Client: The target is GDP-mannose pyrophosphatase from Gammaproteobacteria: MEIVRHPGGAGILAIDERDYVCLLRQYRYSVKDWIWEIPAGLIDRNEEPLNTAKRELREEAGLVAKEWKSLGFILPTPGFCNEKIFLYEARAIRFVGSNPEAEEQIEIHWLTLSEALDMAINNQIVDAKTIAILMRTNQVMT

My starting design is an 89-residue minibinder: DEDDFLDYSEEEKEDIGNRIAKRLGIPKKFARFYPAEKGKNVFLFQLLMKSGSILQIALKSKKPFKGDEEDIDELAKLIKEKLKKRKKR

The predicted pose of the binder on its target:
Amino acid sequence: MEIVRHPGGAGILAIDERDYVCLLRQYRYSVKDWIWEIPAGLIDRNEEPLNTAKRELREEAGLVAKEWKSLGFILPTPGFCNEKIFLYEARAIRFVGSNPEAEEQIEIHWLTLSEALDMAINNQIVDAKTIAILMRTNQVMT
Amino acid sequence: DEDDFLDYSEEEKEDIGNRIAKRLGIPKKFARFYPAEKGKNVFLFQLLMKSGSILQIALKSKKPFKGDEEDIDELAKLIKEKLKKRKKR
């Protein structure tokens, strides 16, 4: 059996003081549809996963956060790929601006955590890392 | 740092957001204005959608922002254009 090697990624659930969470609505050519996803990206060479998370949150959502908590990682496709996606909860959110040119294929939305969880339950959120982080944040909060 | 938006007080941000909301014809509490990093022409605007989600819109001004009526008209126009494109999707 052949194994695909992957540098891994980091994803972020940014939560504001009202318990609203930041989700992106992204067009994905592989599925020809708009998909709800947390901000996330690939780990650059020699980059620690937390630093990837901070960089991607700023680049994709125009946000910085002062409080970070690891929610572990997931293995999206362990049957043939060694990819790990590290998950982080981010709080104490501040807006620092983003590149408006990216908005043609990405919308930035804030939803209550309860609404996001309902969307995951009802198959409106189908992205694996996004479902996983919503579940792990909810378990910690309960 | 967390104070990168500090060119404007909370009252000024709320006032600018309310003036934009008026031009868009939406309730004042559904719009918030967030200037981007100091010295940048990029701004963030939040809009409460009918679905209940808050849409965050990034905007780029062609000229330095002074907060006068002409600037508010420009941002409102950019927001309308982005919302129109969104409906076509």
């Amino acid at each position: 059996m052949e194994i695909v090697r992957h540098p891994g990624g980091a994803g972020i659930l940014a939560i504001d003081e009202r318990d609203y969470v930041c989700l992106l609505r992204q067009y994905r050519y592989s599925v020809k549809d708009w998909i709800w996803e947390i901000p996330a990206g690939l780990i650059d060479r020699n980059e620690e996963p937390l630093n990837t998370a901070k960089r991607e949150l700023r680049e994709e959502a125009g946000l910085v956060a002062k409080e970070w908590k690891s929610l572990g990682f997931i293995l999206p496709t362990p049957g043939f790929c060694n990819e790990k996606i590290f998950l982080y909860e981010a709080r104490a959110i501040r807006f620092v601006g983003s590149n408006p040119e990216a908005e043609e294929q990405i919308e930035i939305h804030w939803l209550t955590l309860s609404e996001a969880l309902d969307m995951a339950i009802n198959n409106q959120i189908v992205d694996a890392k996004t479902i996983a982080i919503l579940m792990r944040t909810n378990q910690v909060m309960t | 740092d967390e104070d990168d938006f500090l060119d404007y007080s909370e009252e000024e941000k709320e006032d600018i957001g309310n003036r934009i909301a008026k031009r868009l014809g939406i309730p004042k509490k559904f719009a918030r204005f967030y200037p981007a990093e100091k010295g940048k022409n990029v701004f963030l605007f939040q809009l409460l959608m009918k679905s209940g989600s808050i849409l965050q819109i990034a905007l780029k001004s062609k000229k330095p922002f002074k907060g006068d009526e002409e600037d508010i008209d420009e941002l409102a126009k950019l927001i309308k254009e982005k919302l129109k494109k969104r409906k076509k999707r």

How does it sit?

Consultant: All structures here, and all verdicts on binding, are computed rather than measured. The binder's third strand pairs with the target's, I54 with target W110 and Q56 with target I108. Binder Y34 and L44 rest against target F95, while loop residue E37 forms a salt bridge with target R58. Binder K82, K85 and R86, on the second helix, and R89 just beyond it meet the target's acidic E103, E104 and E107.

Client: With that as the baseline, what affinity change is expected for Q56E, I57L and K85E?

Consultant: A large predicted decrease, with no reliable pose. Q56's side chain was hydrogen-bonding to target W110 and the A61 backbone; glutamate cannot donate such bonds. K85E puts acid where lysine paired with target E104, and I57 only grazed target E103. Their effects cannot be separated.

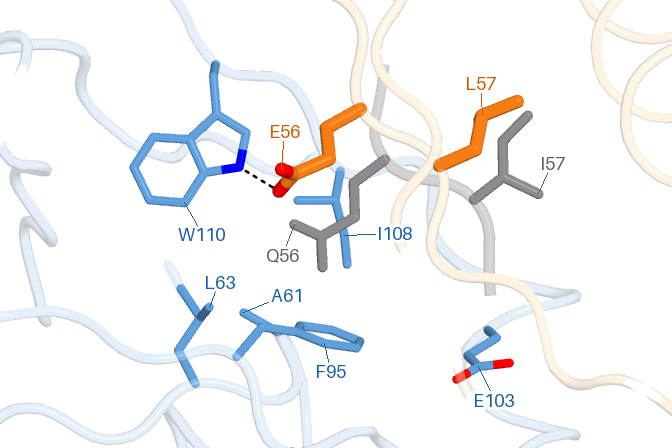
Q56E and I57L near target A61, I108 and W110, with old side chains gray, new ones orange and target residues blue. The close-ups each come from a single predicted structure, whose polar contacts are dashed; the description keeps to bonds found in a majority of the models.

Client: How do E2D, E37D and A58M alter recognition?

Consultant: Predicted recognition is about unchanged, so the baseline stays. The shorter D37 loses target R58 and V96, apparently at little net cost. On the third strand, M58 keeps target P100 but drops a backbone hydrogen bond to E103. Binder position 2 makes no lasting contact.

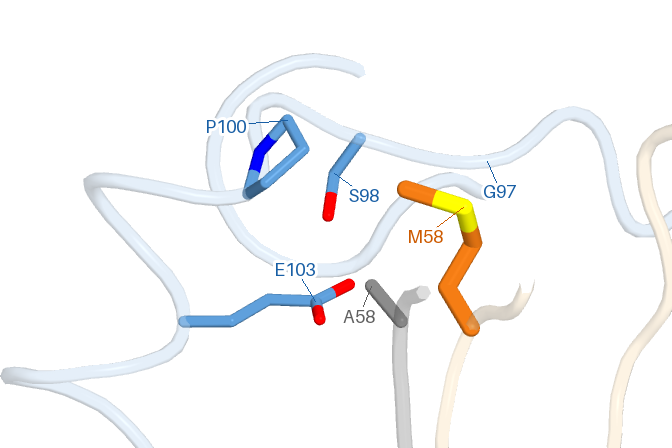
A58M beside target S98, P100 and E103.

Client: Is the Q56I, K60A, R89K mutant the better binder?

Consultant: No, it is predicted far worse and cannot be placed reliably. Isoleucine lacks Q56's hydrogen-bonding amide, and lysine may not reproduce R89's hold on target W34, E104 and E107. K60 only brushed target P100.

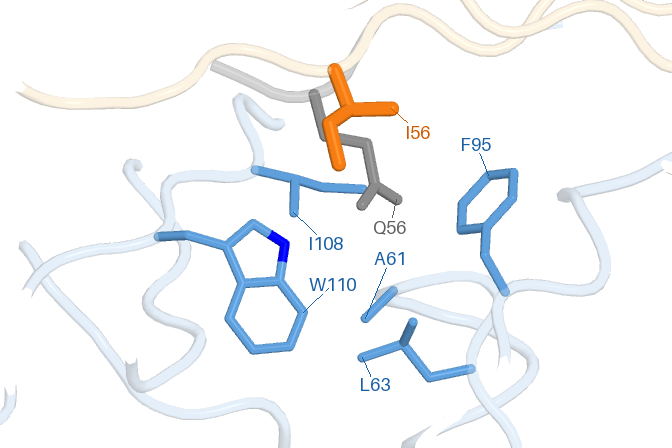
Q56I among target A61, I108 and W110.

Client: Do E2A and G52A weaken binding?

Consultant: Yes, the prediction is weaker. Position 2 stays free, and third-strand position 52 skims target E115 before and after. Binder A58 loses target P100 while S53 and L55 gain contacts, leaving no clear explanation.

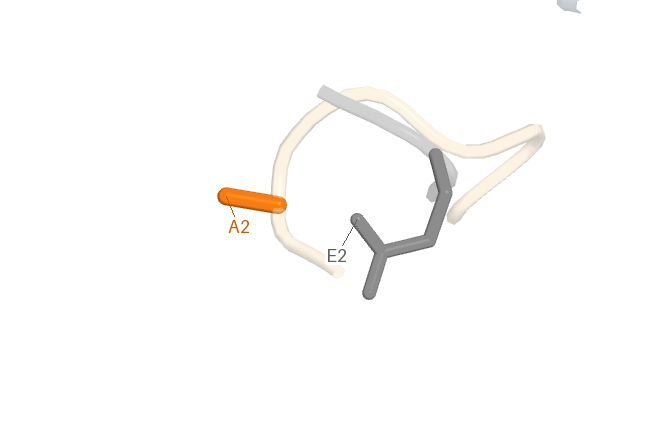
E2A, with the old binder laid onto the new pose and no target residue close enough to draw.

Client: What affinity change is expected for E37Q, A58L and R89K?

Consultant: A predicted decrease. Q37 loses the salt bridge to target R58, and L58 trades target P100 and E103 for F95. K89 makes no lasting contact, suggesting that positive charge alone cannot replace arginine's broad, hydrogen-bonding tip.

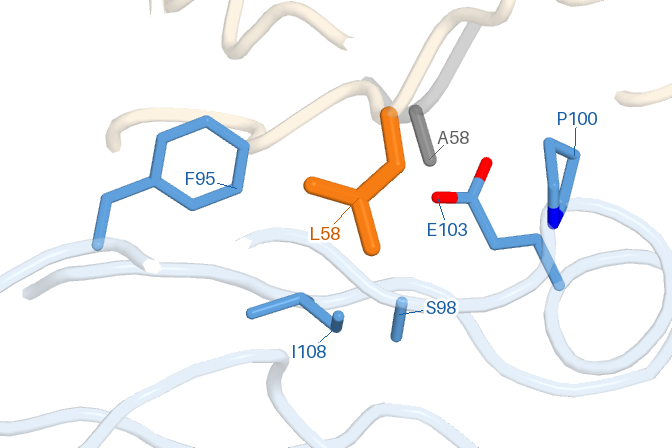
A58L near target F95, P100 and E103.

Client: How do E2D, F5L and L55F alter recognition?

Consultant: It is predicted to worsen, with no dependable pose. L55, on the third strand, lay against target H109, while binder loop residues E2 and F5 had no stable partners. The contacts don't identify a cause.

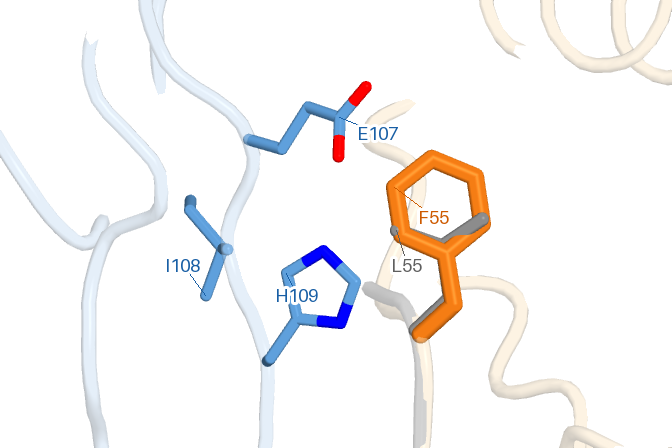
L55F beside target E107, I108 and H109.

Client: Is the A36S, M49L, A58N mutant the better binder?

Consultant: Yes, predicted better, and it becomes the baseline. Loop residue A36 only grazed the target, whereas serine's hydroxyl bonds to the target V96 backbone. N58's amide bonds to target S98 and E103, and second-strand L49 just reaches target H109. The added hydrogen bonds plausibly help, though no substitution is isolated.

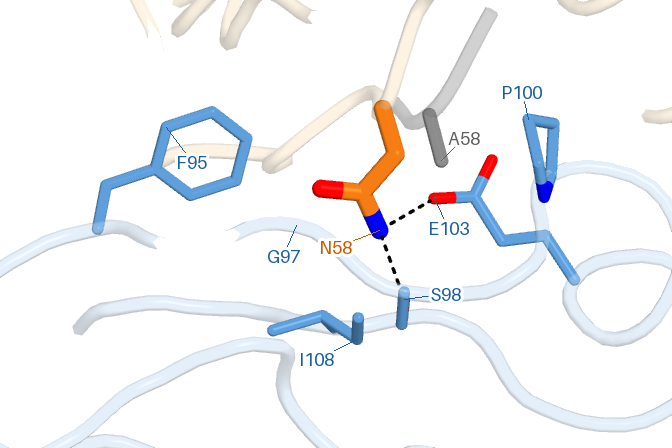
A58N near target F95, S98 and E103.

Client: Do S36A, E37K and K82A weaken binding?

Consultant: Yes, by prediction. All three positions lose their partners: S36 target V96, E37 target R94 and the F95 backbone, and K82 target E103. Lysine beside the target's arginine is probably unwelcome.

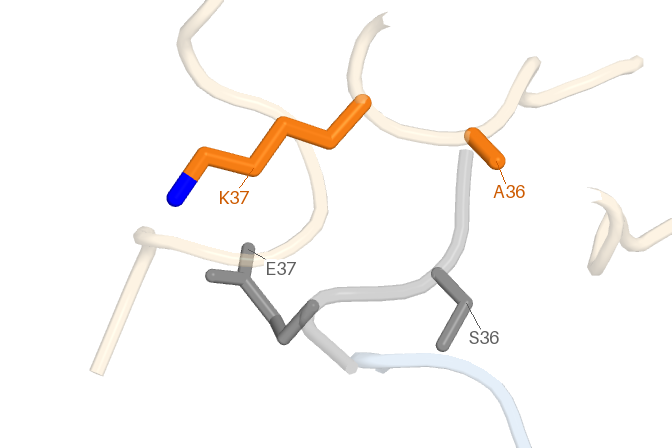
S36A and E37K, with the old binder laid onto the new pose and no target residue close enough to draw.

Client: What affinity change is expected for L44S and Q56P?

Consultant: A large predicted drop, without a trustworthy pose. Proline lacks the backbone NH for pairing with target I108, as well as glutamine's amide. Serine also puts a polar group where second-strand L44 met target F95.

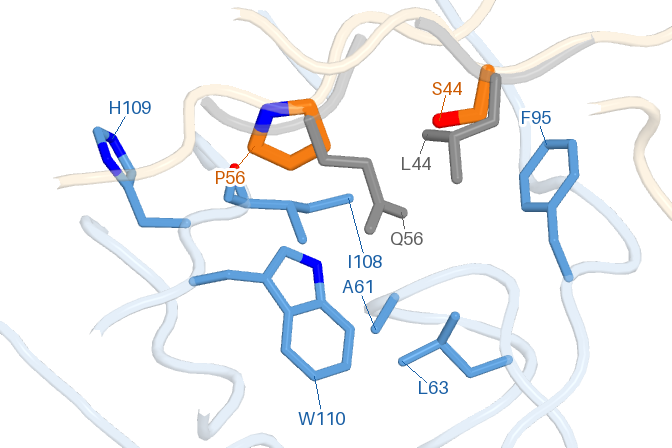
Q56P and L44S, laid onto the earlier design's pose, near target F95, I108 and W110.

Client: How do V42L, L44A and R86V alter recognition?

Consultant: Predicted recognition improves greatly, making this the baseline. On the second strand, the larger L42 still meets target G97 and the smaller A44 still meets F95, perhaps fitting more snugly. V86 stays against target E107, giving up a salt bridge but removing a positive charge near target R25. Binder N58 gains a bond to the target A61 backbone. No single substitution can take the credit.

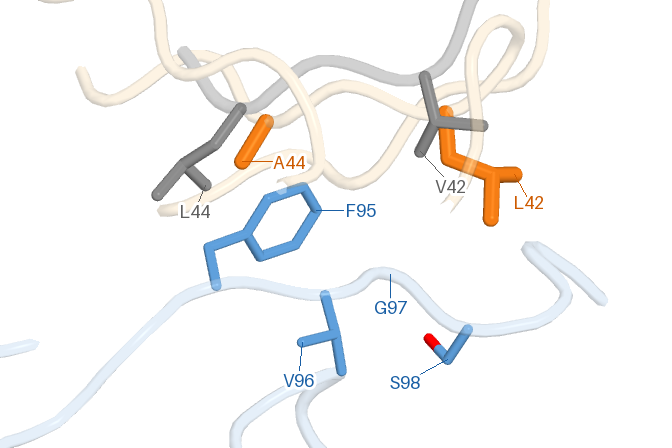
V42L and L44A facing target F95, V96 and G97.

Client: Is the L55F, K85E mutant the better binder?

Consultant: No, predicted comparable, so the baseline stands. F55 spreads across target H109 and E107, while E85 loses the salt bridge to target E104. Binder S53 and Q56 also shed hydrogen bonds, so gains and losses may cancel.

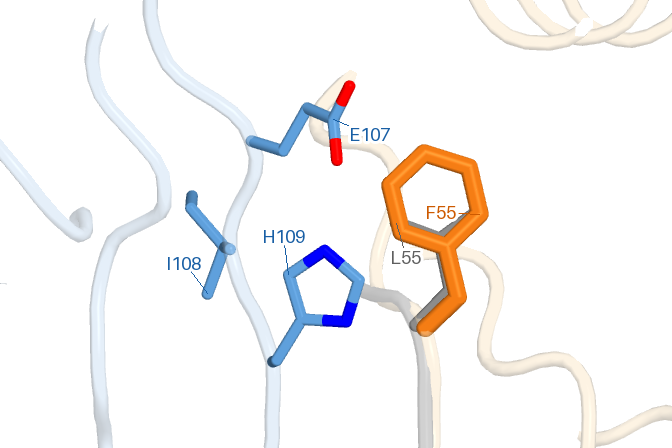
L55F alongside target E107 and H109.

Client: Do D1G, F43N and K60E weaken binding?

Consultant: Yes, greatly, in the prediction. E60 mostly loses target P100, position 1 stays free, and position 43 only skims target F95 either way. Binder residues 36 to 38 lose contacts with target F95 and V96, so removing F43's ring may unsettle the second strand and adjoining loop.

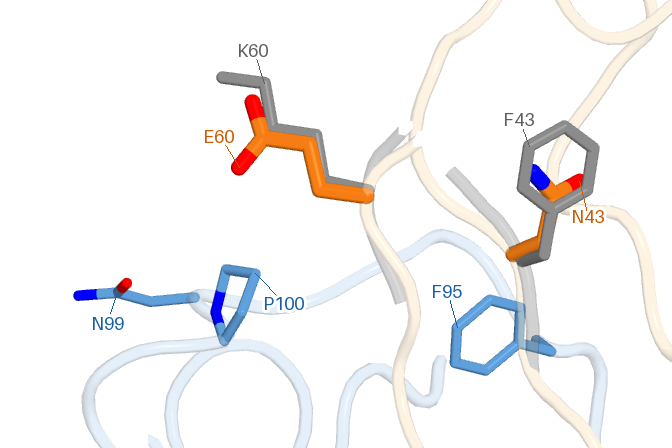
K60E and F43N near target F95 and P100.

Client: What affinity change is expected for S36A, N58V and V86R?

Consultant: A predicted decrease, although R86 restores the salt bridge to target E107. A36 and V58 still touch the target, but their side chains cannot hydrogen-bond to target V96, A61 or S98. Binder Q56 also loses its bond to target A61.

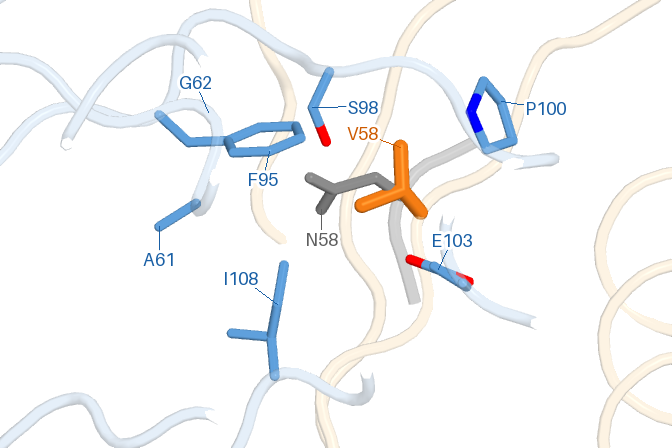
N58V among target A61, F95, S98 and P100.

Client: How do R32Y, I54L and R89Q alter recognition?

Consultant: It is predicted to worsen. Y32, on the first strand, removes a like charge near target R18, and L54 keeps target Y20 and the W110 pairing. Q89 loses target W34, E104 and E107, the likeliest cost.

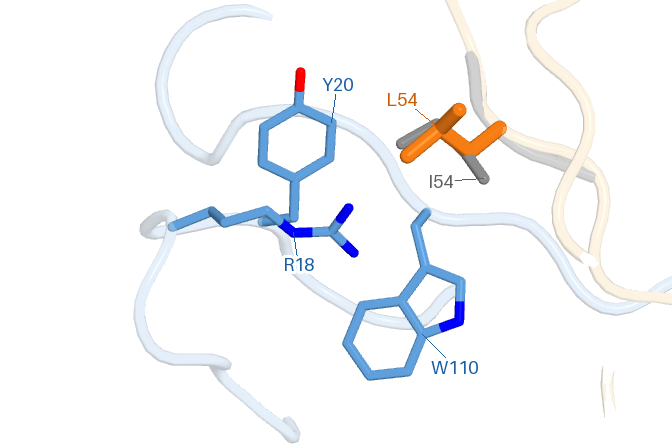
I54L beside target Y20 and W110.

Client: Is the S36T, E37A, L42A mutant the better binder?

Consultant: No, predicted far worse. Despite its hydroxyl, T36 misses the bond to target V96. A37 loses the salt bridge to target R94 and the F95 backbone pairing, and A42 scarcely reaches target G97. That whole edge appears to loosen.

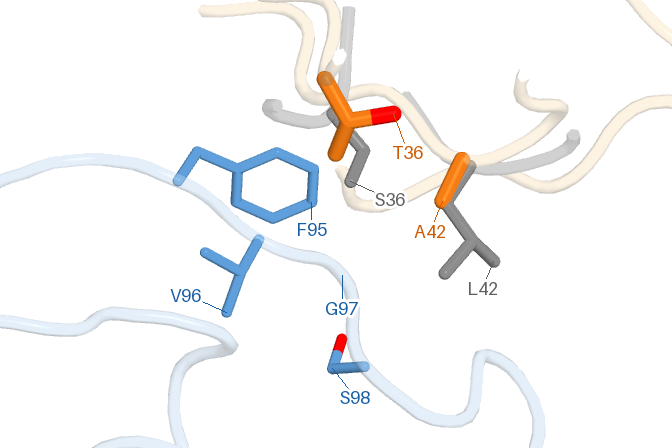
S36T and L42A along target F95, V96 and G97.

Client: Do K38V and G39N weaken binding?

Consultant: No, they are predicted to strengthen it, and become the baseline. In the binder loop, V38 touches target V96 as lysine did, while N39 loses glycine's faint contact there. A compact nonpolar neighbour may suit V96, but the contacts don't settle it.

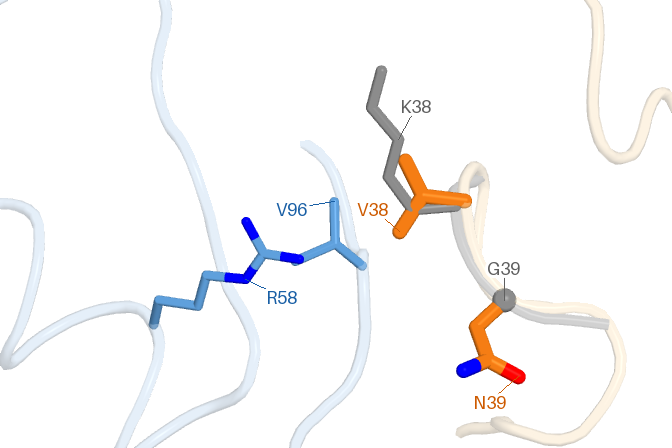
K38V and G39N near target R58 and V96.

Client: What affinity change is expected for S36A, L42V and N58V?

Consultant: A large predicted decrease. All three positions still touch the target, but S36's bond to target V96 disappears, as do the bonds from N58 and Q56 to target A61. Nonpolar contact seems a poor replacement for them.

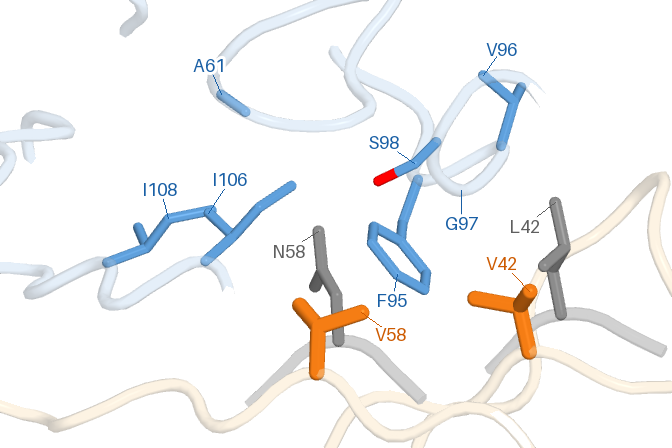
N58V and L42V near target A61, F95 and G97.

Client: Which design comes out best?

Consultant: The one carrying A36S, K38V, G39N, V42L, L44A, M49L, A58N and R86V, predicted to bind far better than the start, with a confidently modelled interface: DEDDFLDYSEEEKEDIGNRIAKRLGIPKKFARFYPSEVNKNLFAFQLLLKSGSILQINLKSKKPFKGDEEDIDELAKLIKEKLKKVKKR

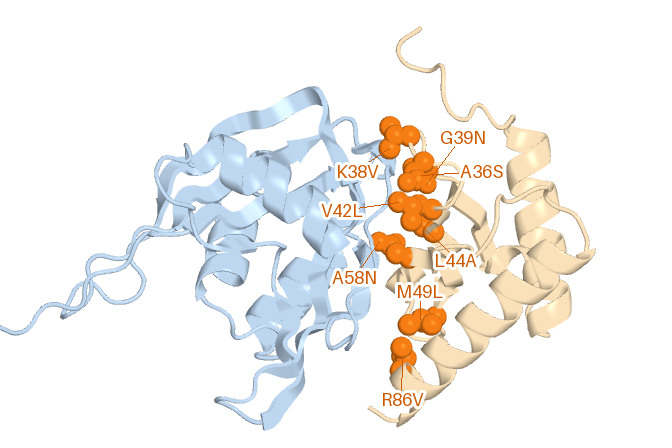
The final complex, target pale blue and binder pale orange, with side chains that differ from the start as orange spheres.

Client: What does this target want from a binder?

Consultant: The predictions favor a strand paired with target I108 and W110, with nonpolar I54 against target Y20 and amides at binder 56 and 58 bonding to the target A61 backbone. Along target R94 to G97, they favor serine at binder 36, glutamate at 37, and nonpolar V38, L42 and a small A44. Binder R89 anchors target W34, E104 and E107, K60 rests on target P100, and valine suffices at 86.

They disfavor mutants that replace Q56 or R89, lose S36's hydrogen bond, put valine at 58, or combine F43N with K60E. Because substitutions came in groups, each single-position preference remains an inference.